# A nanobody against a BolA family regulator

A tyrosine on a β-strand, flanked by two isoleucines, was the landmark of this binding site. The target, a BolA family transcriptional regulator from unclassified Alphaproteobacteria, also presented a helix and its C-terminal tail to the nanobody.

Target sequence: MSLRERIISILTKELTPIYINVVDFSEKHRGHAGYGEKGESHFDVVVVSDRFSGKSRVERQKLVYGFLAEEMKTQIHALTLKTLTVEEADKRQLFQ

Starting nanobody: QVQLVESGGGSVQAGGSLRLSCAASGKLSDIDTIGWFRQAPGKEREGVAALLRITDSTYYADSVKGRFTVSLDNAKNTVYLQMNSLKPEDTALYYCAALLNYWAGPLRPSLVDYWGQGTQVTVSA

Predicted structure:
Amino acid sequence: MSLRERIISILTKELTPIYINVVDFSEKHRGHAGYGEKGESHFDVVVVSDRFSGKSRVERQKLVYGFLAEEMKTQIHALTLKTLTVEEADKRQLFQ
Amino acid sequence: QVQLVESGGGSVQAGGSLRLSCAASGKLSDIDTIGWFRQAPGKEREGVAALLRITDSTYYADSVKGRFTVSLDNAKNTVYLQMNSLKPEDTALYYCAALLNYWAGPLRPSLVDYWGQGTQVTVSA
């Protein structure tokens, strides 16, 4: 099971999202010579869940980082999060 | 690239059953969702059922819940739609669909990255 698949599995279990998107962006760092950026795991995550209702942006990020605590410690180098309720995702027309 | 090939469509009397198959081939590693849409004459495509490959989580449209079951055979990379207690309003062209890099339970056609060719299901009264 890849790290991407593990992130999907954990977040699906804990948040029962109606939408989750996990993209490995490690290849985006190949454009600059002199960086030792190869082999690092950089993930962009979008999660839509009503488990976020009533929570601030900081609270939502803290919740997700908590679910991924072990992976953040050992495998994930950088994690970019977008954490939305169903209503917020509808207003952004994510599901059109 | 991903190819999706549907089979199993046909004609059946109301109350009958059919099983649709969707064989997936190509680069499947980033396909998170495989699902089924249908399109009746004069109507828009609508999502019917979806399956998350990694956890086998499923979604069903209310109109088919309890009658249709989506399942996956990982060894064959084939998704099935078992359709029981069929009704005339289930008559439609049924499409297999794949979503790259994401899960979305409530399916929308705009979220689909790869479509199959479609297989016709006809349910007579």
């Amino acid at each position: 099971m890849s790290l991407r698949e593990r992130i999907i599995s954990i977040l699906t279990k804990e948040l029962t999202p109606i939408y989750i998107n996990v993209v490995d962006f490690s290849e985006k760092h190949r454009g600059h010579a002199g960086y030792g950026e190869k082999g690092e795991s950089h993930f962009d995550v979008v999660v839509v869940s009503d488990r976020f209702s009533g929570k601030s942006r900081v609270e939502r990020q803290k919740l997700v980082y908590g679910f991924l605590a072990e992976e953040m410690k050992t495998q994930i180098h950088a994690l970019t999060l977008k954490t939305l309720t169903v209503e917020e995702a509808d207003k952004r027309q994510l599901f059109q | 690239q991903v190819q999706l090939v549907e089979s199993g469509g046909g004609s059946v009397q109301a109350g009958g059953s059919l099983r649709l198959s969707c064989a997936a081939s190509g680069k499947l590693s980033d396909i998170d969702t495989i699902g089924w849409f249908r399109q009746a004459p004069g109507k828009e495509r609508e999502g019917v059922a979806a399956l998350l490959r990694i956890t086998d989580s499923t979604y069903y449209a209310d109109s088919v819940k309890g009658r249709f079951t989506v399942s996956l055979d990982n060894a064959k990379n084939t998704v099935y739609l078992q359709m029981n207690s069929l009704k005339p309003e289930d008559t439609a062209l049924y499409y297999c669909a794949a979503l790259l890099n994401y899960w979305a339970g409530p399916l929308r056609p705009s979220l689909v990255d790869y479509w199959g060719q479609g297989t016709q299901v006809t349910v007579s009264a």

Residues are numbered sequentially along each chain, without an antibody numbering scheme. All structures and binding effects were computed, so experiments might show something different.

At the start, the nanobody's CDR1 and CDR2 loops faced the target helix (R4 to T12), while CDR3 met the strand (I18 to N21, including the landmark Y19) and the tail (F95 and Q96). Each trial mutated the template, meaning the best design so far.

## Trial 1: A104P

As a variant of the template, A104P was predicted to be a much weaker binder. A104 in CDR3 had only grazed target I18 and Y19, and the variant could not be placed reliably. Proline restricts the backbone and lacks an amide hydrogen, which may have disturbed pairing with the strand.

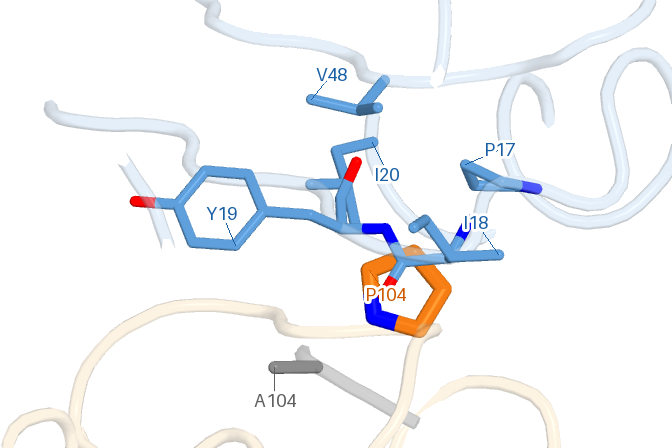
A104P laid onto the earlier design's pose near target P17, I18, Y19, I20 and V48, with the old side chain gray, the new one orange and target residues blue. Throughout, dashed lines are the polar contacts of just the one model drawn; the text counts only contacts that most of the models share.

## Trial 2: W103S

All told, the W103S variant bound far more weakly in the model. W103 in CDR3 had hydrogen-bonded to the backbone of target P17, and both paired with and rested against I20. Serine gave no dependable pose, plausibly because it offered little of the indole ring's broad nonpolar surface.

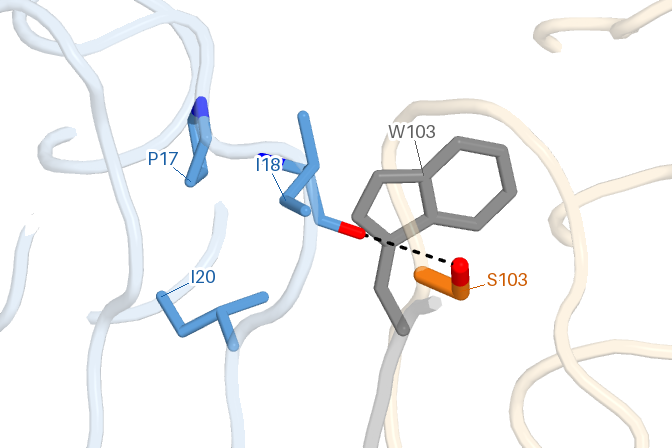
W103S with target P17, I18 and I20.

## Trial 3: D32G

The predicted consequence of D32G was weakened binding. D32 in CDR1 had formed a salt bridge with R4 on the target helix. Glycine removed the side chain and put nothing in its place, a possible reason why the variant's position on the target became uncertain.

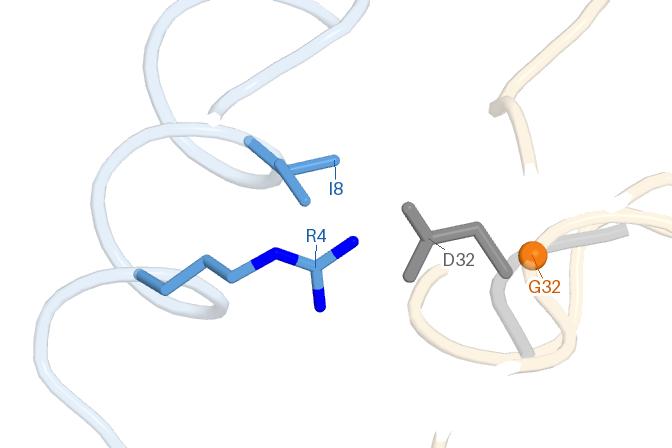
D32G with target R4 and I8.

## Trial 4: G105F

Relative to the template, G105F was expected to bind worse. G105 in CDR3 had shared a backbone hydrogen bond with target I18, whereas the variant found no convincing fit. A phenyl ring may have crowded this close approach, or the loop may have needed glycine's flexibility.

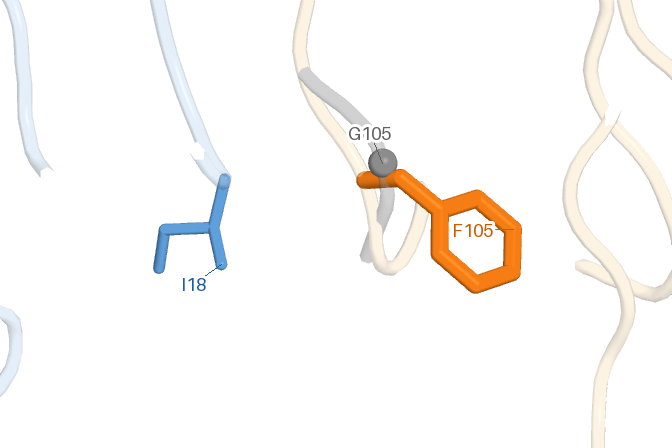
G105F with target I18.

## Trial 5: L111E

For the L111E variant, predicted affinity declined sharply. L111 in CDR3 had merely brushed target L94, and glutamate left the binding geometry unresolved. A charge was probably unwelcome beside the nonpolar L94 and F95 of the target's tail.

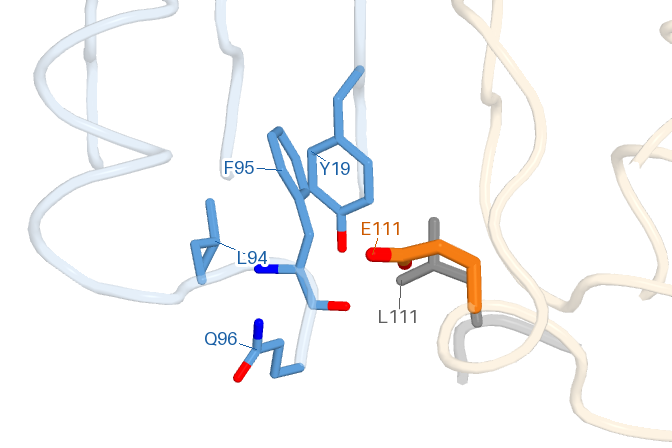
L111E with target Y19, L94, F95 and Q96.

## Trial 6: T55G

T55G was computed to be a much stronger binder than the template, and replaced it. T55 in CDR2 had leaned on target S9, while glycine made no lasting contact. Instead, the nanobody's I54 reached S9, and its N101 gained a hydrogen bond and packing with target Y19. Removing the threonine side chain may have let the loops settle more closely.

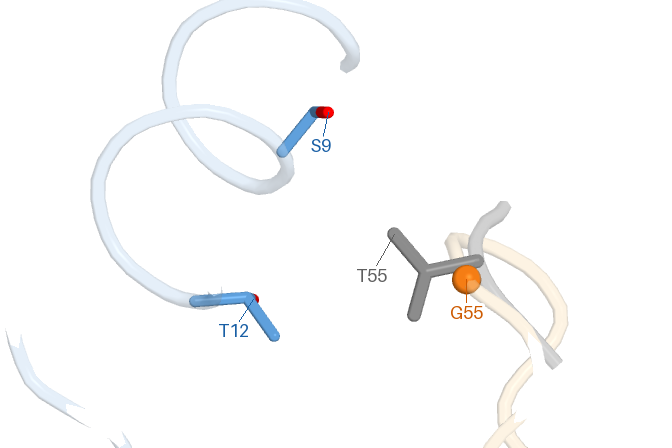
T55G with target S9 and T12.

## Trial 7: L111F

Overall, the L111F variant was predicted to bind much more weakly. In the new template, L111 lay against target F95, but phenylalanine yielded no trustworthy pose. Nonpolar character alone was apparently insufficient, and the larger, rigid ring may have fitted poorly.

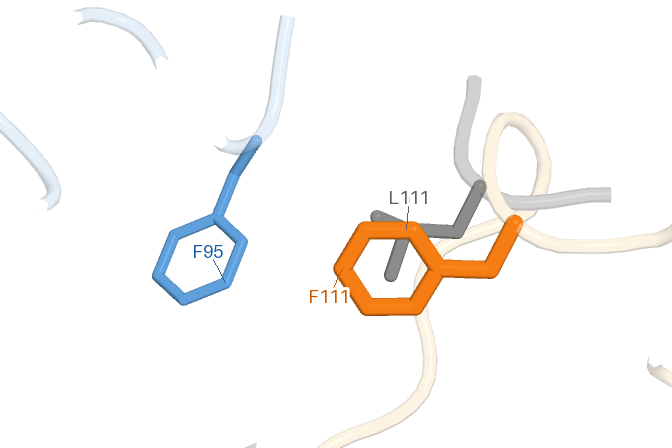
L111F with target F95.

## Trial 8: L100M

L100M strengthened predicted binding and was carried forward. At this CDR3 position, leucine and methionine alike made only glancing contact with target R4, so the contacts did not explain the gain.

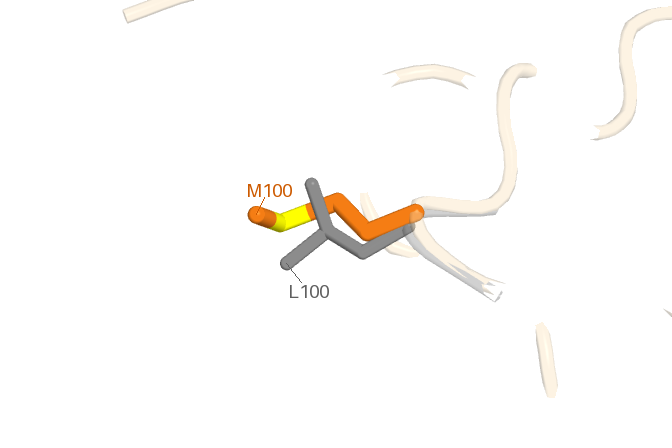
L100M, with no target residue close enough to be drawn.

## Trial 9: W103F

Relative to the template, W103F was expected to bind far worse. By now CDR3 sat differently along the strand than at the start, with W103 against target I18, Y19 and F95. Phenylalanine kept Y19 and F95 but lost I18, suggesting that a single ring was too small to span all three.

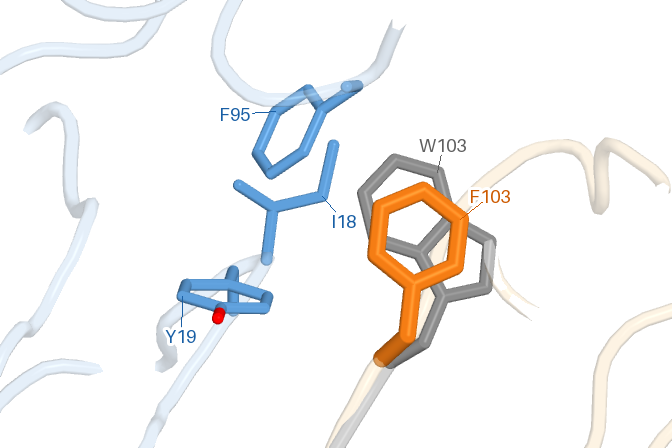
W103F with target I18, Y19 and F95.

## Trial 10: Y102W

For the Y102W variant, computed affinity fell steeply. Y102 in CDR3 had nestled against target T12 and P17 through I20, and now held the backbone hydrogen bond with I20. Tryptophan retained all of this and added target I8. The contacts gave no reason for the loss, although the larger ring may have strained the fit.

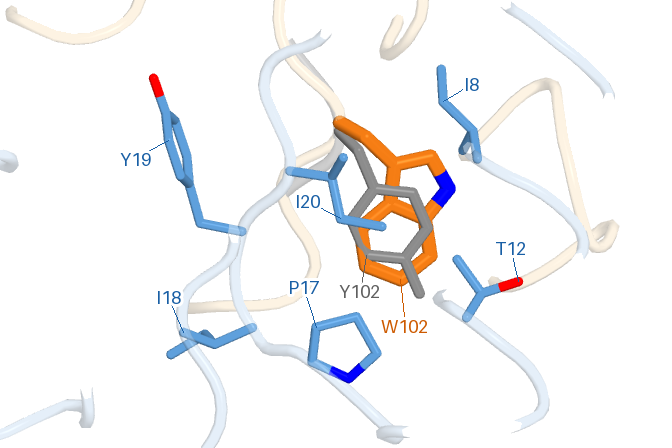
Y102W with target I8, T12, P17, I18, Y19 and I20.

## Trial 11: D32E

As a variant of the template, D32E was a much weaker binder in the prediction. Glutamate kept the salt bridge with target R4 and also touched I8, as did the nanobody's Y102. No contact was lost to account for the result, though the extra methylene may have placed the charge awkwardly.

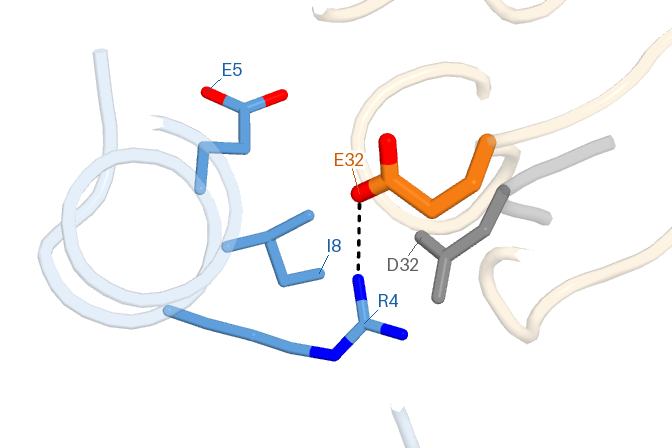
D32E with target R4, E5 and I8.

## Trial 12: D32L

All told, the D32L variant was predicted to bind about as well as the template, which stayed unchanged. Leucine traded the salt bridge with target R4 for contact with I8. Elsewhere, the nanobody's I54 exchanged target E5 for T12, Y102 reached I8, and S110 hydrogen-bonded to the F95 backbone. These gains may have offset the lost charge pair.

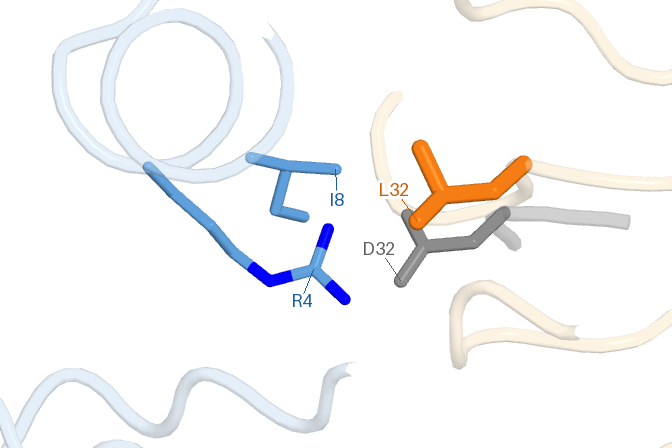
D32L with target R4 and I8.

## Trial 13: R53Y

The modelled consequence of R53Y was greatly weakened binding. R53 in CDR2 had formed a salt bridge with target E5, despite lying near the like-charged R4. With neutral tyrosine, no credible complex emerged, suggesting that the attraction to E5 had outweighed the repulsion.

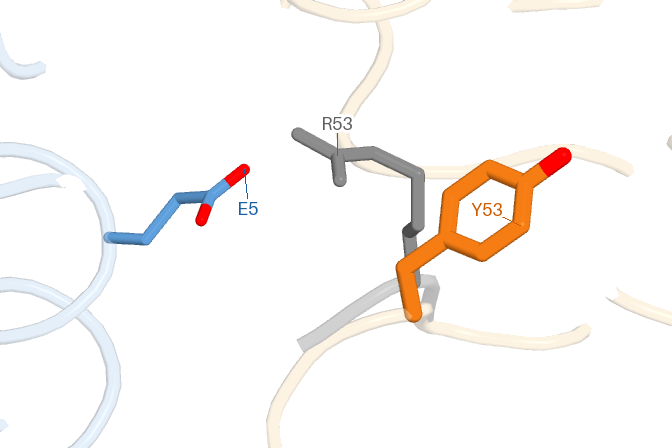
R53Y with target E5.

## Trial 14: N101V

Relative to the template, N101V was expected to bind better, and it became the new template. N101 in CDR3 had hydrogen-bonded to target Y19 and N21, and valine gave up those bonds while staying in contact with both residues. Hydrogen bonds also appeared between the nanobody's S29 and target R4, and between S110 and the F95 backbone. Valine favors extended backbones, so it may have steadied CDR3 along the strand.

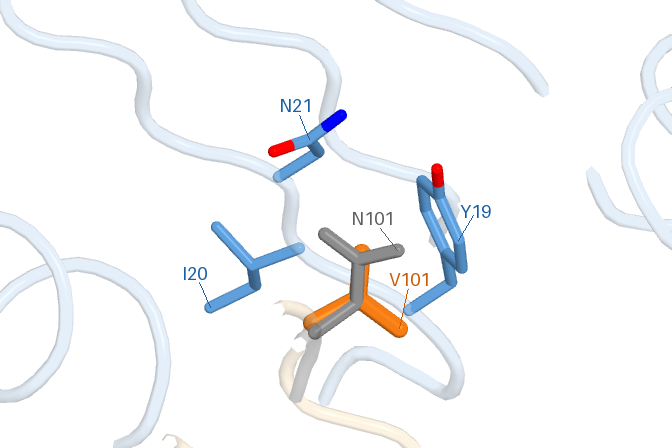
N101V with target Y19, I20 and N21.

## Trial 15: D32A

For the D32A variant, predicted affinity dropped greatly. The salt bridge with target R4 was no longer possible, and the pose became unreliable. Like glycine, alanine was probably too short to compensate against I8 as leucine had.

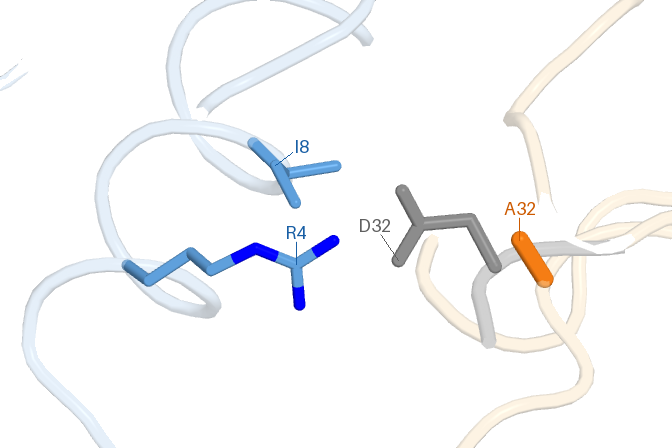
D32A with target R4 and I8.

## Trial 16: L111K

L111K was modelled as a weaker binder than the template. Lysine preserved leucine's contact with target F95 and added a hydrogen bond to its backbone, but the nanobody's S110 lost its own bond there. One hydrogen bond thus replaced another, perhaps at the cost of bringing a charge to a nonpolar patch.

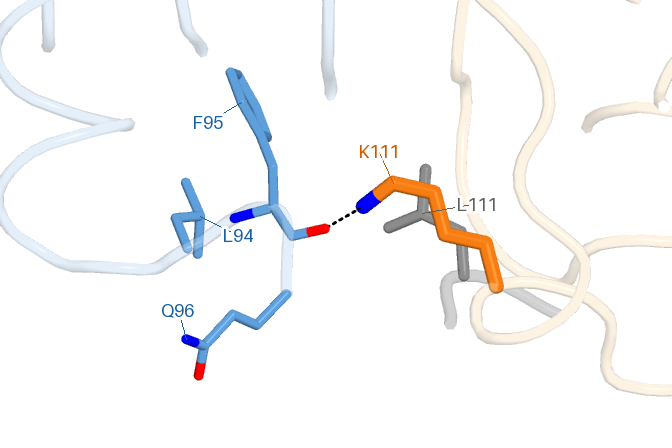
L111K with target L94, F95 and Q96.

## Trial 17: W103I

Overall, the W103I variant bound much more weakly in the model. Where tryptophan had covered target I18, Y19 and F95, isoleucine only skimmed I18. The nanobody's Y102 also lost I18, and the S29 and S110 hydrogen bonds disappeared. The large ring seemed to support the interface well beyond its own contacts.

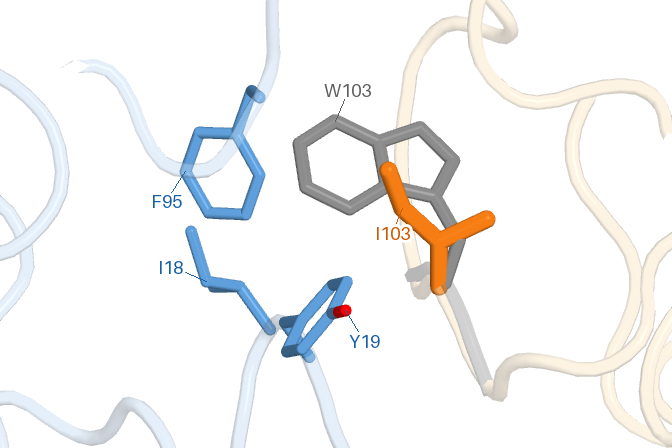
W103I with target I18, Y19 and F95.

## Trial 18: R108L

R108L left predicted binding essentially unchanged and was not adopted. R108 in CDR3 had bonded to the backbone of target F95 at the start, but by now scarcely reached that residue. Leucine was equally peripheral, which probably explained the indifference.

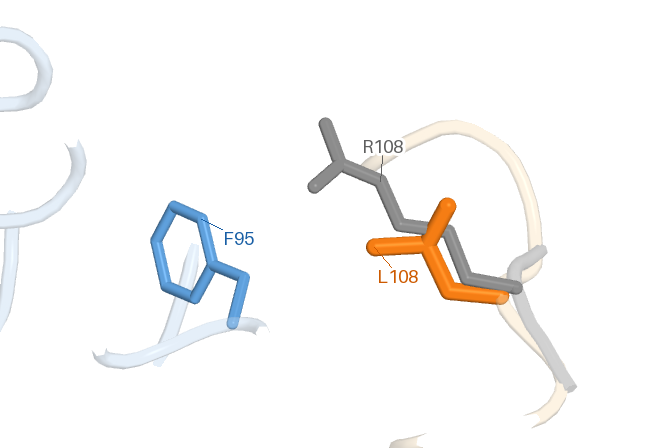
R108L with target F95.

## The resulting design

The best design combined T55G, L100M and N101V. It was predicted to bind far better than the starting nanobody, with a confidently modelled interface.

Final nanobody: QVQLVESGGGSVQAGGSLRLSCAASGKLSDIDTIGWFRQAPGKEREGVAALLRIGDSTYYADSVKGRFTVSLDNAKNTVYLQMNSLKPEDTALYYCAALMVYWAGPLRPSLVDYWGQGTQVTVSA

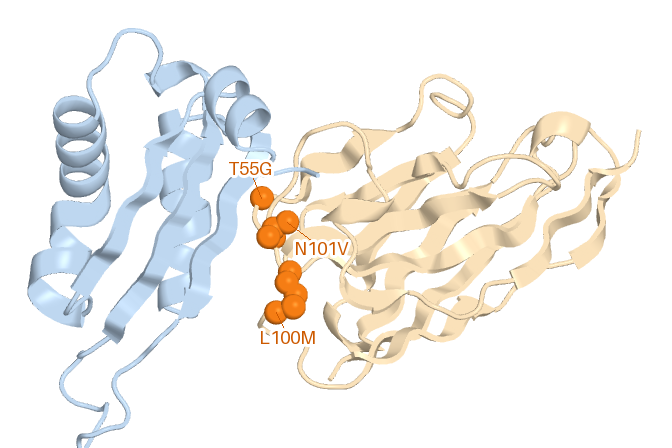
The whole final complex, with the target pale blue, the nanobody pale orange and side chains that differ from the start shown as orange spheres.

## What this target wants from a binder

The predictions favored a CDR3 paired with the target strand, through backbone hydrogen bonds from Y102 to I20 and from A104 to I18. The preferred side chains were valine at 101 against target Y19 and N21, tyrosine at 102 between helix and strand, and tryptophan at 103 across I18, Y19 and F95. At the tail, they favored leucine at 111 against F95, with S110 bonding to that residue's backbone.

Along the helix, the model favored R53 opposite target E5, and I54 against E5, I8 and S9. Position 32 accepted either aspartate, pairing with R4, or leucine, resting on I8. Glycine at 55 and methionine at 100 apparently helped indirectly, while position 108 tolerated leucine as well as arginine.

The predictions argued against a smaller residue at 103, tryptophan at 102, proline at 104, bulk at 105 and tyrosine at 53. They also disfavored charged or aromatic residues at 111, and glycine, alanine or glutamate at 32. Extra contacts alone did not ensure stronger predicted binding.